The surface that this binder covered on the ion channel protein Tsx, from Fusobacteriia, centred on a hydrophobic patch of beta strands, rich in phenylalanine and flanked by charged side chains. The minibinder, 93 residues long, laid its own strands across that patch. Every structure and binding outcome here was computed, and none was measured.

The target sequence was: MRKALLGLTLLTTGLVANAEHYSQDINKNDDLFFNFKIMHGEDQKNPFGQQDDTYLELEFGGRKGILDLYGYVDLKNFAGSTDDDSYGGDNFFAEIKPRFSIDGMTGKDLSIGPFKEWYISTWIKAGDSGAFGGLWHNGIGLGTDVEVPWFGTTGLSLLSTYKREDFGSSAEGHWDGYSLQWNWFKPLHFFENGSFVSYQGYVTYDFGADKIAEDAGRTKDSLQWYNGIYWHNSDWAIGYGLKVFNNMANFDDGSSATGVKQETSGVGHYFDIGYKF

The starting binder was: GLYLLVFQDEDDPDDFEIEVILDTDDGEEVVLTVDYNAEKDPDYASAFVQVGSDFAGVTIEKDDDGRYLTVNLYKITKHGRLYFLDEVRVRLN

Here is the predicted structure of the unmutated complex.
């Protein structure tokens, strides 16, 4: 029956309308997730890193009360040899983004126009220590859920960042720069068998990093922009992502001032298969 | 949580209104209304609506024999989790 009806899905009425601001029901957002992913990146534009790499990702988060959590841990180069390890260090990277709902803490609907819920946003980003130093950034700032006309509600945050470790740069031990972070998830089409396709992605725009930019080969600004198309069912996701880089991690594209020529601008490609626990 | 109501028109038994209801501590809210005609519309249709940062999804399916209309409700989270929540099945003539 369902197989024959899949052949009859020529017309999708996928209506996406913004519901009422759900801060009125914040206690019913308890949805925690854990995903195991195998990722393959091609032409990645990370500083000091492999452009082509197959890595494992443990992705986690969800909403519990006032906490809206997203995070992941990457284990890079898991299919390669130690000769392929980046710069003689551990191939580890993690990112954790807790947001604490101000609407939830106050018990009030603080929505204003397209801004549907407000958060204290926090950010921890950490990577391994290789021959060129390590990475440990912390951020704190203001977040919101933003209704984008014709598209839907997306996540937006603006954070001030503290550079605990930053590849030995002049910014280490200082608050330096800001991060504008934007993310989205939009179902595009829902199939008869309960599977669906989504467009999902993020922008991270780091700017105003005056201390980092004191160092040769470093920049004040950095951009990452990921665009993913994913097929999902209840257990699996399979996707393709296109990522746009500009001076990734505040390293000047084409500069050799760091001791290696950096390739930190351009387009990379990602292939993703994930299992949903 | 989320649940379905399916209404059949008194004057045209092929006309249906499907409503997705959000039941919260503050009361109930209709978050999605879909009109469907079992004679005129395709055998399969779907709709979804954003509910906060998540989505409620509805599928509407008329079986091969034209005897039943099945309406399914799903939740899709902003992280891509899919949950089957509710089903209403209606006999057609």
């Amino acid at each position: 029956m369902r197989k024959a009806l899949l052949g009859l899905t020529l017309l999708t009425t996928g209506l996406v309308a913004n519901a009422e601001h759900y801060s009125q029901d914040i206690n019913k957002n308890d949805d925690l997730f854990f995903n195991f992913k195998i990722m393959h990146g091609e032409d990645q534009k990370n500083p000091f890193g492999q452009q082509d790499d197959t890595y494992l990702e443990l992705e986690f988060g969800g909403r519990k009360g006032i906490l809206d959590l997203y995070g992941y841990v990457d284990l890079k180069n898991f299919a390669g040899s130690t000769d392929d390890d980046s710069y003689g260090g551990d191939n580890f990277f993690a990112e954790i983004k807790p947001r604490f709902s101000i609407d939830g803490m106050t018990g009030k609907d603080l929505s204003i126009g397209p801004f549907k819920e407000w958060y204290i946003s926090t950010w921890i980003k950490a990577g391994d220590s290789g021959a060129f130093g390590g990475l440990w950034h912390n951020g704190i700032g203001l977040g919101t859920d933003v209704e984008v006309p014709w598209f839907g509600t997306t996540g937006l945050s603006l954070l001030s960042t503290y550079k605990r470790e930053d590849f030995g740069s002049s910014a280490e031990g200082h608050w330096d720069g800001y991060s504008l972070q934007w993310n989205w998830f939009k179902p595009l089409h829902f199939f008869e068998n309960g599977s669906f396709v989504s467009y999902q992605g993020y922008v991270t725009y780091d700017f105003g990093a005056d201390k980092i930019a004191e160092d040769a080969g470093r920049t004040k600004d950095s951009l990452q922009w990921y665009n993913g198309i994913y097929w999902h069912n209840s257990d699996w996701a399979i996707g393709y992502g296109l990522k746009v880089f500009n001076n990734m991690a505040n390293f000047d594209d084409g500069s050799s001032a760091t001791g290696v020529k950096q390739e930190t601008s351009g387009v990379g490609h990602y292939f993703d298969i994930g299992y949903k626990f | 949580g989320l649940y379905l109501l399916v209404f059949q028109d008194e004057d045209d038994p092929d006309d249906f209104e499907i409503e997705v209801i959000l039941d919260t501590d503050d009361g109930e809210e209709v978050v999605l209304t879909v009109d469907y005609n079992a004679e005129k519309d395709p055998d399969y249709a779907s709709a979804f609506v954003q509910v906060g940062s998540d989505f409620a999804g509805v599928t509407i399916e008329k079986d091969d024999d034209g005897r039943y209309l099945t309406v399914n409700l799903y939740k899709i989270t902003k992280h891509g989790r899919l949950y089957f929540l509710d089903e209403v099945r209606v006999r057609l003539n």

In the starting model, binder Phe48, Phe55, Ile76 and Leu82 covered the patch around target Phe185, Pro187, Phe190 and Phe196. Each mutant was made from, and compared with, the best design so far, which we will call the working design.

## Mutant 1: D25N/E29R

Binding-wise, the D25N/E29R mutant was predicted to be essentially unchanged. Binder loop residue 25 went from grazing the target's own Asp25 to grazing its Gln24, while position 29, in strand 3, had no steady contact either way. Neither swap was kept.

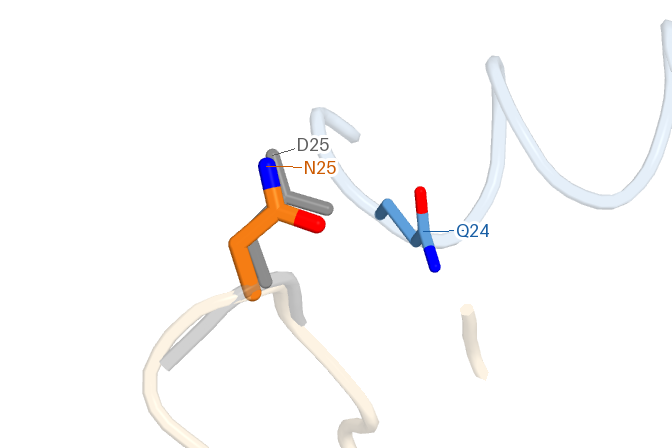
D25N is shown with the old binder laid onto the new pose, the old side chain gray, the new one orange and target Gln24 blue. Throughout, dashed lines are the polar contacts of just the one model drawn; the text counts only contacts that most of the models share.

## Mutant 2: D26N/E29G

D26N/E29G, when placed in the working design, left predicted binding about where it was. Binder loop residue 26 lost only a glancing touch on target Gln24, and Gly29 stayed out of contact. Both acids seemed dispensable, but the working design stood.

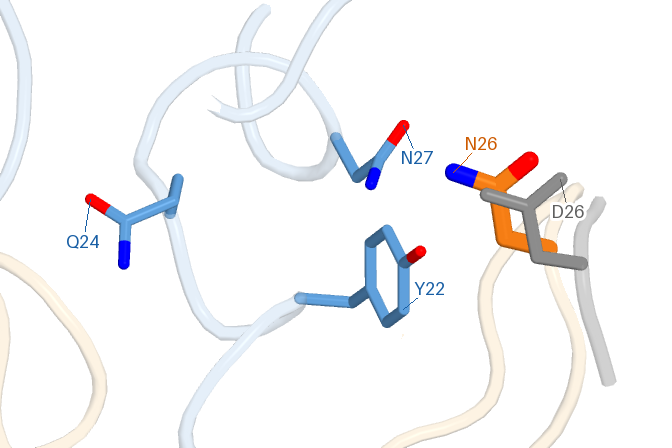
D26N is shown near target Tyr22, Gln24 and Asn27.

## Mutant 3: E29R/D64Y

What E29R/D64Y did to modelled binding was leave it much as it was. Neither binder position engaged the target before or after, so the new tyrosine in the loop presumably had nothing to pack against. The pair was set aside.

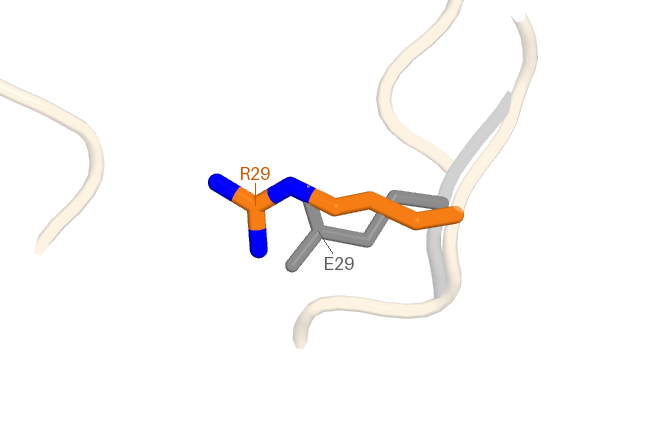
E29R is shown with the old binder laid onto the new pose and no target residue near enough to draw.

## Mutant 4: Q50T/K78V

The Q50T/K78V mutant showed reduced predicted binding and was dropped. Binder Gln50, in strand 4, had rested against target Gly152 and Thr153 and hydrogen-bonded to the latter's backbone, whereas the shorter threonine only brushed Gly152. In a binder loop, Val78 gave up lysine's salt bridge to target Asp68. The pose shifted, adding contacts with target Ile26 and Asn27 that apparently did not compensate. Either swap could have been responsible.

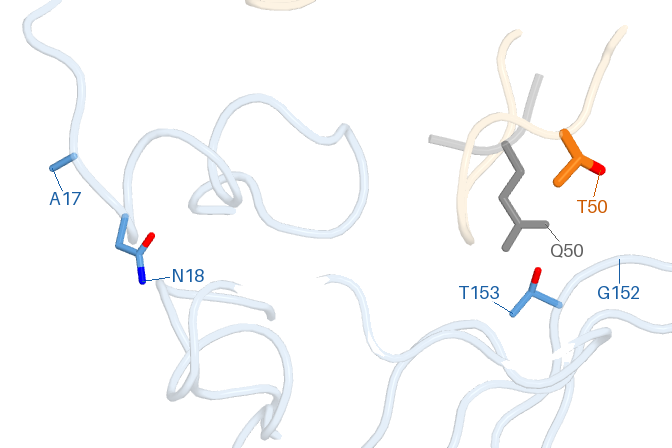
Q50T is shown with target Ala17, Asn18, Gly152 and Thr153.

## Mutant 5: L22H/D63V

Introducing L22H/D63V was predicted to leave binding intact. Binder positions 22, in strand 2, and 63, in a loop, made no lasting target contact in either form, which probably explained their tolerance of such different chemistry. Neither swap went forward.

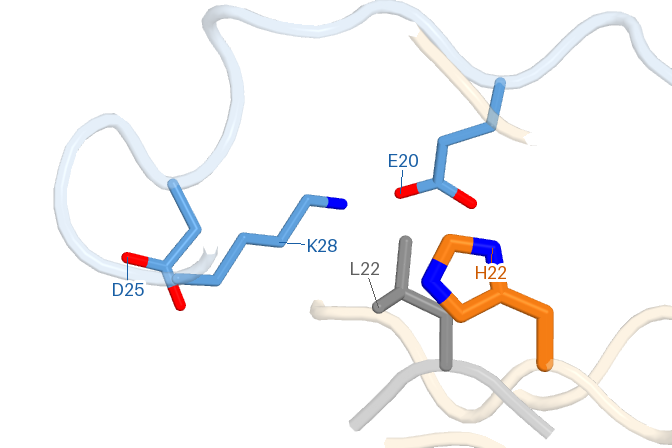
L22H is shown near target Glu20, Asp25 and Lys28.

## Mutant 6: D64W/R81V

In computed binding, the D64W/R81V mutant was about unchanged, and it was not kept. On binder strand 7, valine lost arginine's hydrogen bond to the backbone of target Phe277 but still leaned on target Phe33, suggesting that the bond mattered little. Binder Trp64 found no partner.

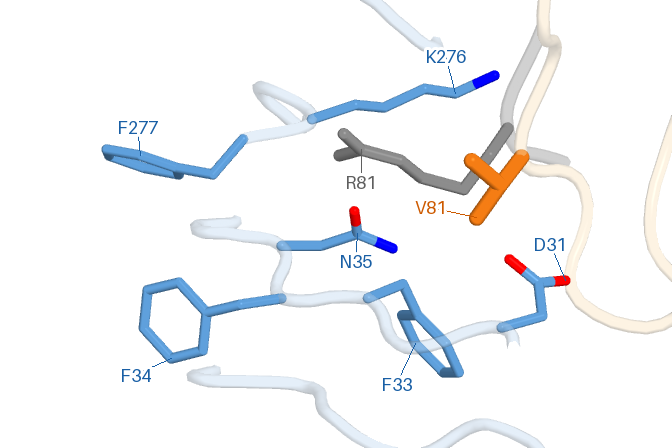
R81V is shown among target residues including Phe33, Lys276 and Phe277.

## Mutant 7: D26E/K78Q

Placed in the working design, D26E/K78Q left predicted binding roughly in place and was set aside. Binder Glu26 had no steady contact. Binder Gln78 lost the salt bridge to target Asp68 but also removed a positive charge beside target Arg99, so the effects may have cancelled. This cast suspicion on Q50T in mutant 4, although valine at 78 could have carried its own cost.

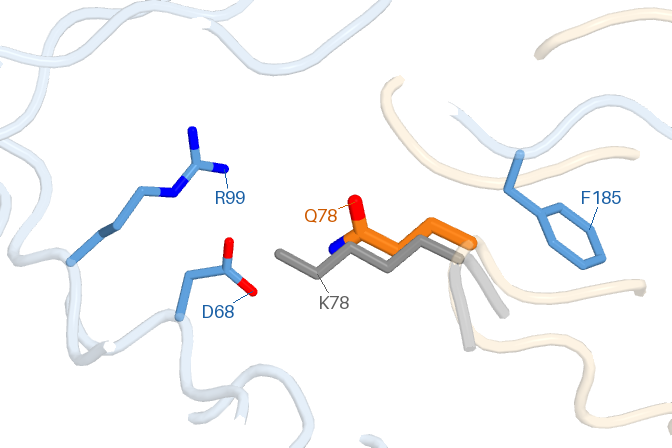
K78Q is shown with target Asp68, Arg99 and Phe185.

## Mutant 8: G80L

What G80L did to predicted binding was weaken it. On binder strand 7, leucine kept glycine's backbone hydrogen bond to target Lys276 and added packing against target Phe185, Gln200 and His232. But the pose shifted, parting binder Ile76 from target Phe185 and binder Ser46 from target Phe190. The added bulk probably disturbed a better fit nearby, and glycine stayed.

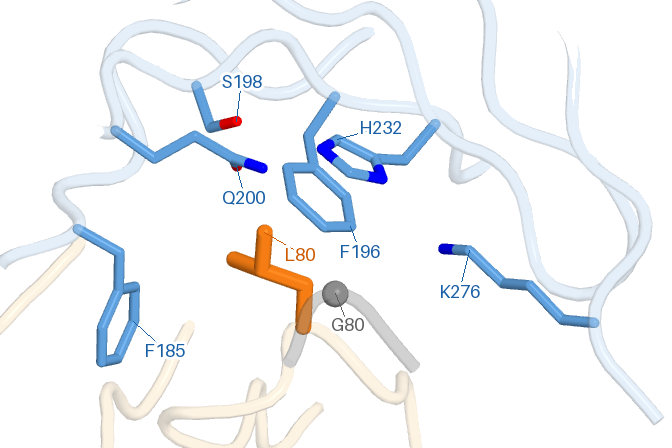
G80L is shown among target residues including Phe185, Gln200, His232 and Lys276.

## Mutant 9: S53K/E61I

The S53K/E61I mutant showed improved predicted binding and became the working design. Binder Ser53, in a loop, had lacked a steady partner. Lysine formed salt bridges with target Glu117 and Asp145 and a hydrogen bond to Tyr119, despite the target's nearby Arg63. On binder strand 5, Ile61 packed against target Glu192, where glutamate had set one negative charge beside another.

The pose also moved, and binder Gln8 and Glu10 made backbone hydrogen bonds with target Ala4 and Arg2, respectively. New bonds and relieved repulsion could both have helped, so neither swap could claim the gain alone.

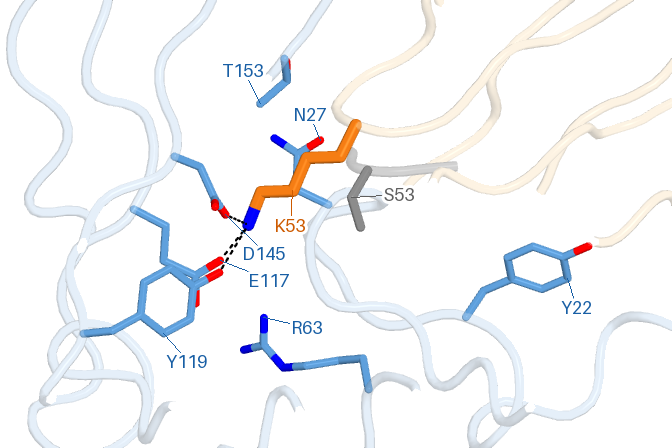
S53K is shown among target residues including Arg63, Glu117, Tyr119 and Asp145.

## Mutant 10: K53Q

Introducing K53Q left computed binding about the same. Binder Gln53 lost both salt bridges but hydrogen-bonded to target Tyr119 and Asp145, suggesting that a neutral polar side chain with enough reach could serve as well. The working design retained lysine.

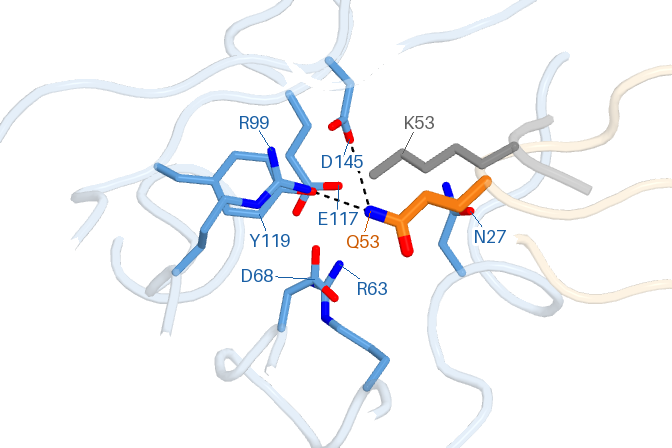
K53Q is shown among target residues including Asn27, Glu117, Tyr119 and Asp145.

## Mutant 11: F48L/F55W

Binding-wise, the F48L/F55W mutant was predicted to be improved, and both swaps were carried forward. On binder strand 4, Phe48 had lain against target Pro187 and Leu188, while leucine met Pro187, His189 and Phe190. On strand 5, Trp55 touched target Pro187, where phenylalanine had touched Lys186 too. A smaller side chain beside a larger ring may have fitted the patch better, even though binder Gln8 lost contacts near the target's N-terminus. The swaps were not tested separately.

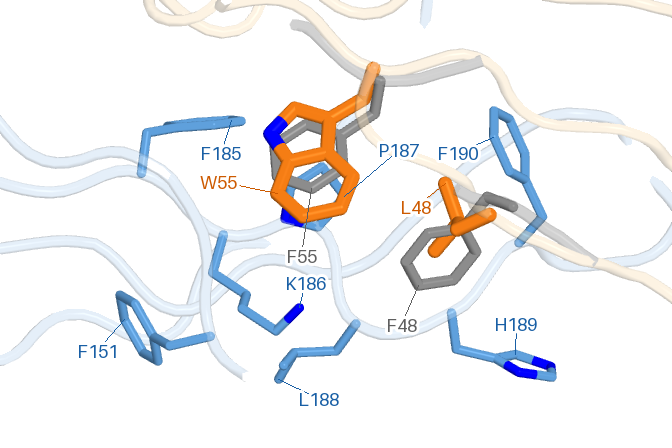
F48L/F55W is shown with target Phe151 and the stretch from Phe185 to Phe190.

## Mutant 12: G57A

G57A, when placed in the working design, shifted predicted binding favorably and was kept. Binder Gly57, in strand 5, had scarcely reached target Phe190. Alanine packed against it without moving the pose, and binder Glu10 gained contact with target Lys3. The added methyl group probably filled a small hydrophobic gap, and alanine also generally suits a strand better than glycine.

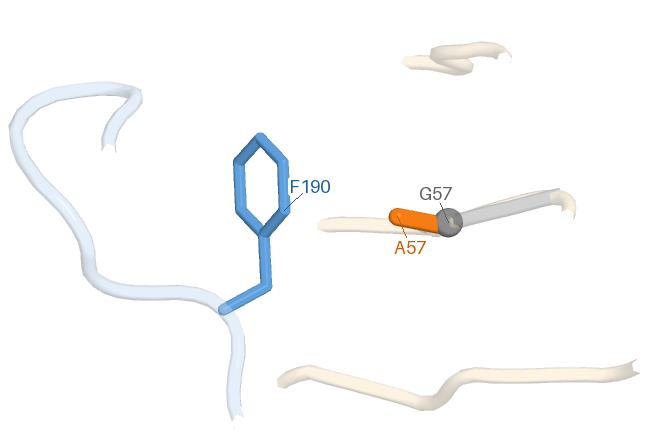
G57A is shown beside target Phe190, with the old binder laid onto the new pose.

## Mutant 13: D11W/Y83T

What D11W/Y83T did to modelled binding was leave it about as it was. Binder loop position 11 remained out of contact. On strand 7, Thr83 lost tyrosine's hydrogen bond to target Asp31, and binder Thr77 lost its bond to the same residue. Those bonds apparently contributed little, and the working design stood.

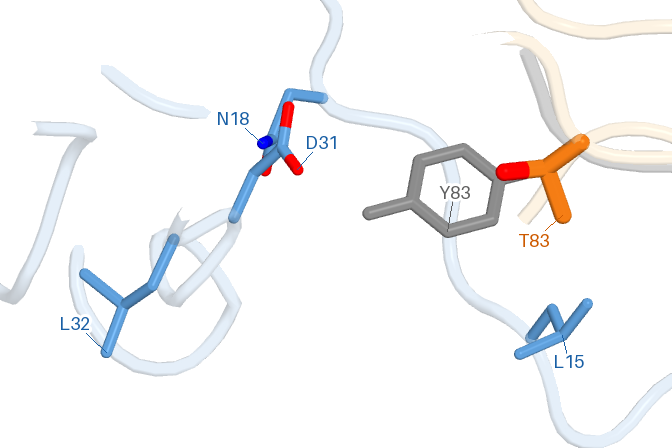
Y83T is shown with target Leu15, Asn18, Asp31 and Leu32.

## Mutant 14: T24E/I76W

The T24E/I76W mutant showed greatly reduced predicted binding and was discarded. Binder Ile76, in strand 6, had nestled among target Phe185, Pro187, Phe190 and Phe196. Tryptophan held only the first two, in a shifted pose. Binder loop residue 24 lost just a faint touch on target Gln24, so an oversized ring at 76 was the likelier cause, though it was never tested alone.

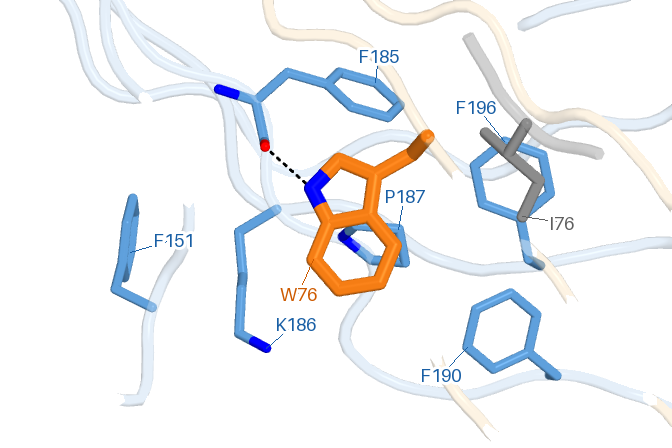
I76W is shown among target residues including Phe185, Pro187, Phe190 and Phe196.

## Mutant 15: F7L/K53E

Introducing F7L/K53E was predicted to leave binding intact, and neither swap was kept. On binder strand 1, Phe7 had packed against target Arg2, Lys3 and Ala4, and leucine retained Arg2 and Ala4. Binder Glu53 now sat near the target's acids, but it formed salt bridges with target Arg63 and Arg99 and kept the hydrogen bond to Tyr119. This mixed-charge site seemed to offer partners for either sign.

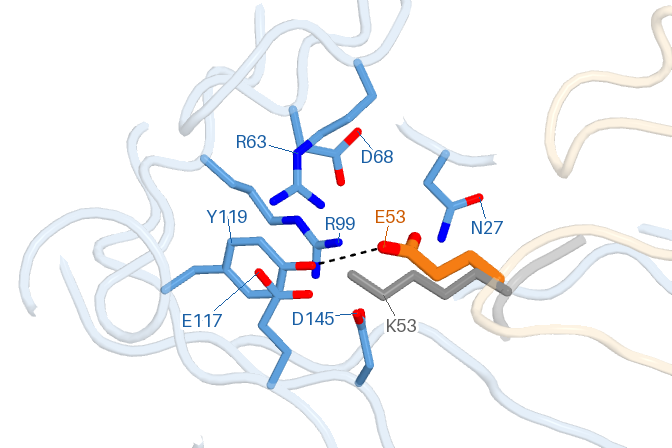
K53E is shown among target residues including Arg63, Arg99, Glu117, Tyr119 and Asp145.

## Mutant 16: F7E/G52K

In predicted binding, the F7E/G52K mutant was severely impaired, and it was dropped. Binder Glu7 lost all of phenylalanine's packing on the target's N-terminus, and loop residue Lys52 lost glycine's light touches on target Ile26, Asn27 and Thr153. As the pose shifted, binder Tyr44 also lost its hydrogen bond to the backbone of target Phe190. Lost hydrophobic surface at 7, a loop that needed glycine, or both could have explained the fall.

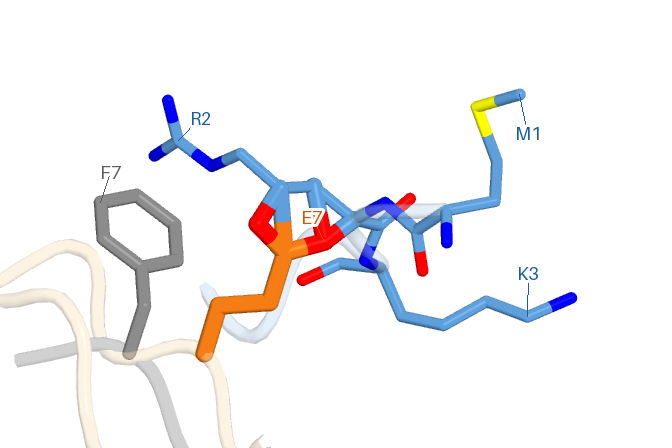
F7E is shown near target Met1, Arg2 and Lys3, with the old binder laid onto the new pose.

## What the predictions favored

The best design overall was mutant 12, carrying F48L/S53K/F55W/G57A/E61I. Its predicted binding was far better than the start's, and its interface was modelled with confidence.

Its sequence was: GLYLLVFQDEDDPDDFEIEVILDTDDGEEVVLTVDYNAEKDPDYASALVQVGKDWAAVTIIKDDDGRYLTVNLYKITKHGRLYFLDEVRVRLN

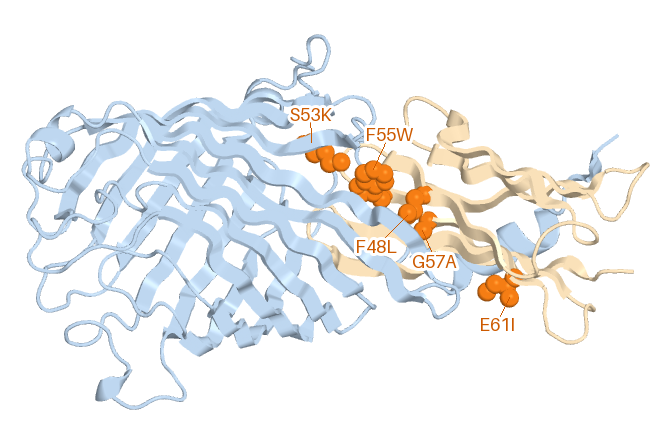
The final complex is shown with the target pale blue, the binder pale orange and the side chains that differ from the start as orange spheres.

The predictions favored a close hydrophobic fit over target Phe185, Pro187, Phe190 and Phe196. The binder supplied it with isoleucine at 76, a small alanine at 57 and the pairing of Leu48 with Trp55, supported by Leu82. Around that core, they favored a binder with glutamine at 50 to reach the target backbone, and phenylalanine or leucine at 7 against the target's N-terminus. Uncharged isoleucine at 61 helped in combination with a long polar side chain at 53, whose charge seemed to matter little.

The changes to avoid were extra bulk at binder Gly80 and, on the evidence of paired swaps, a large ring at 76, short branched residues at 50 and 78, and charges at 7 and 52. Swaps away from the interface made little predicted difference. What this target appeared to want was side chains sized to fill its hydrophobic patch without displacing their neighbors.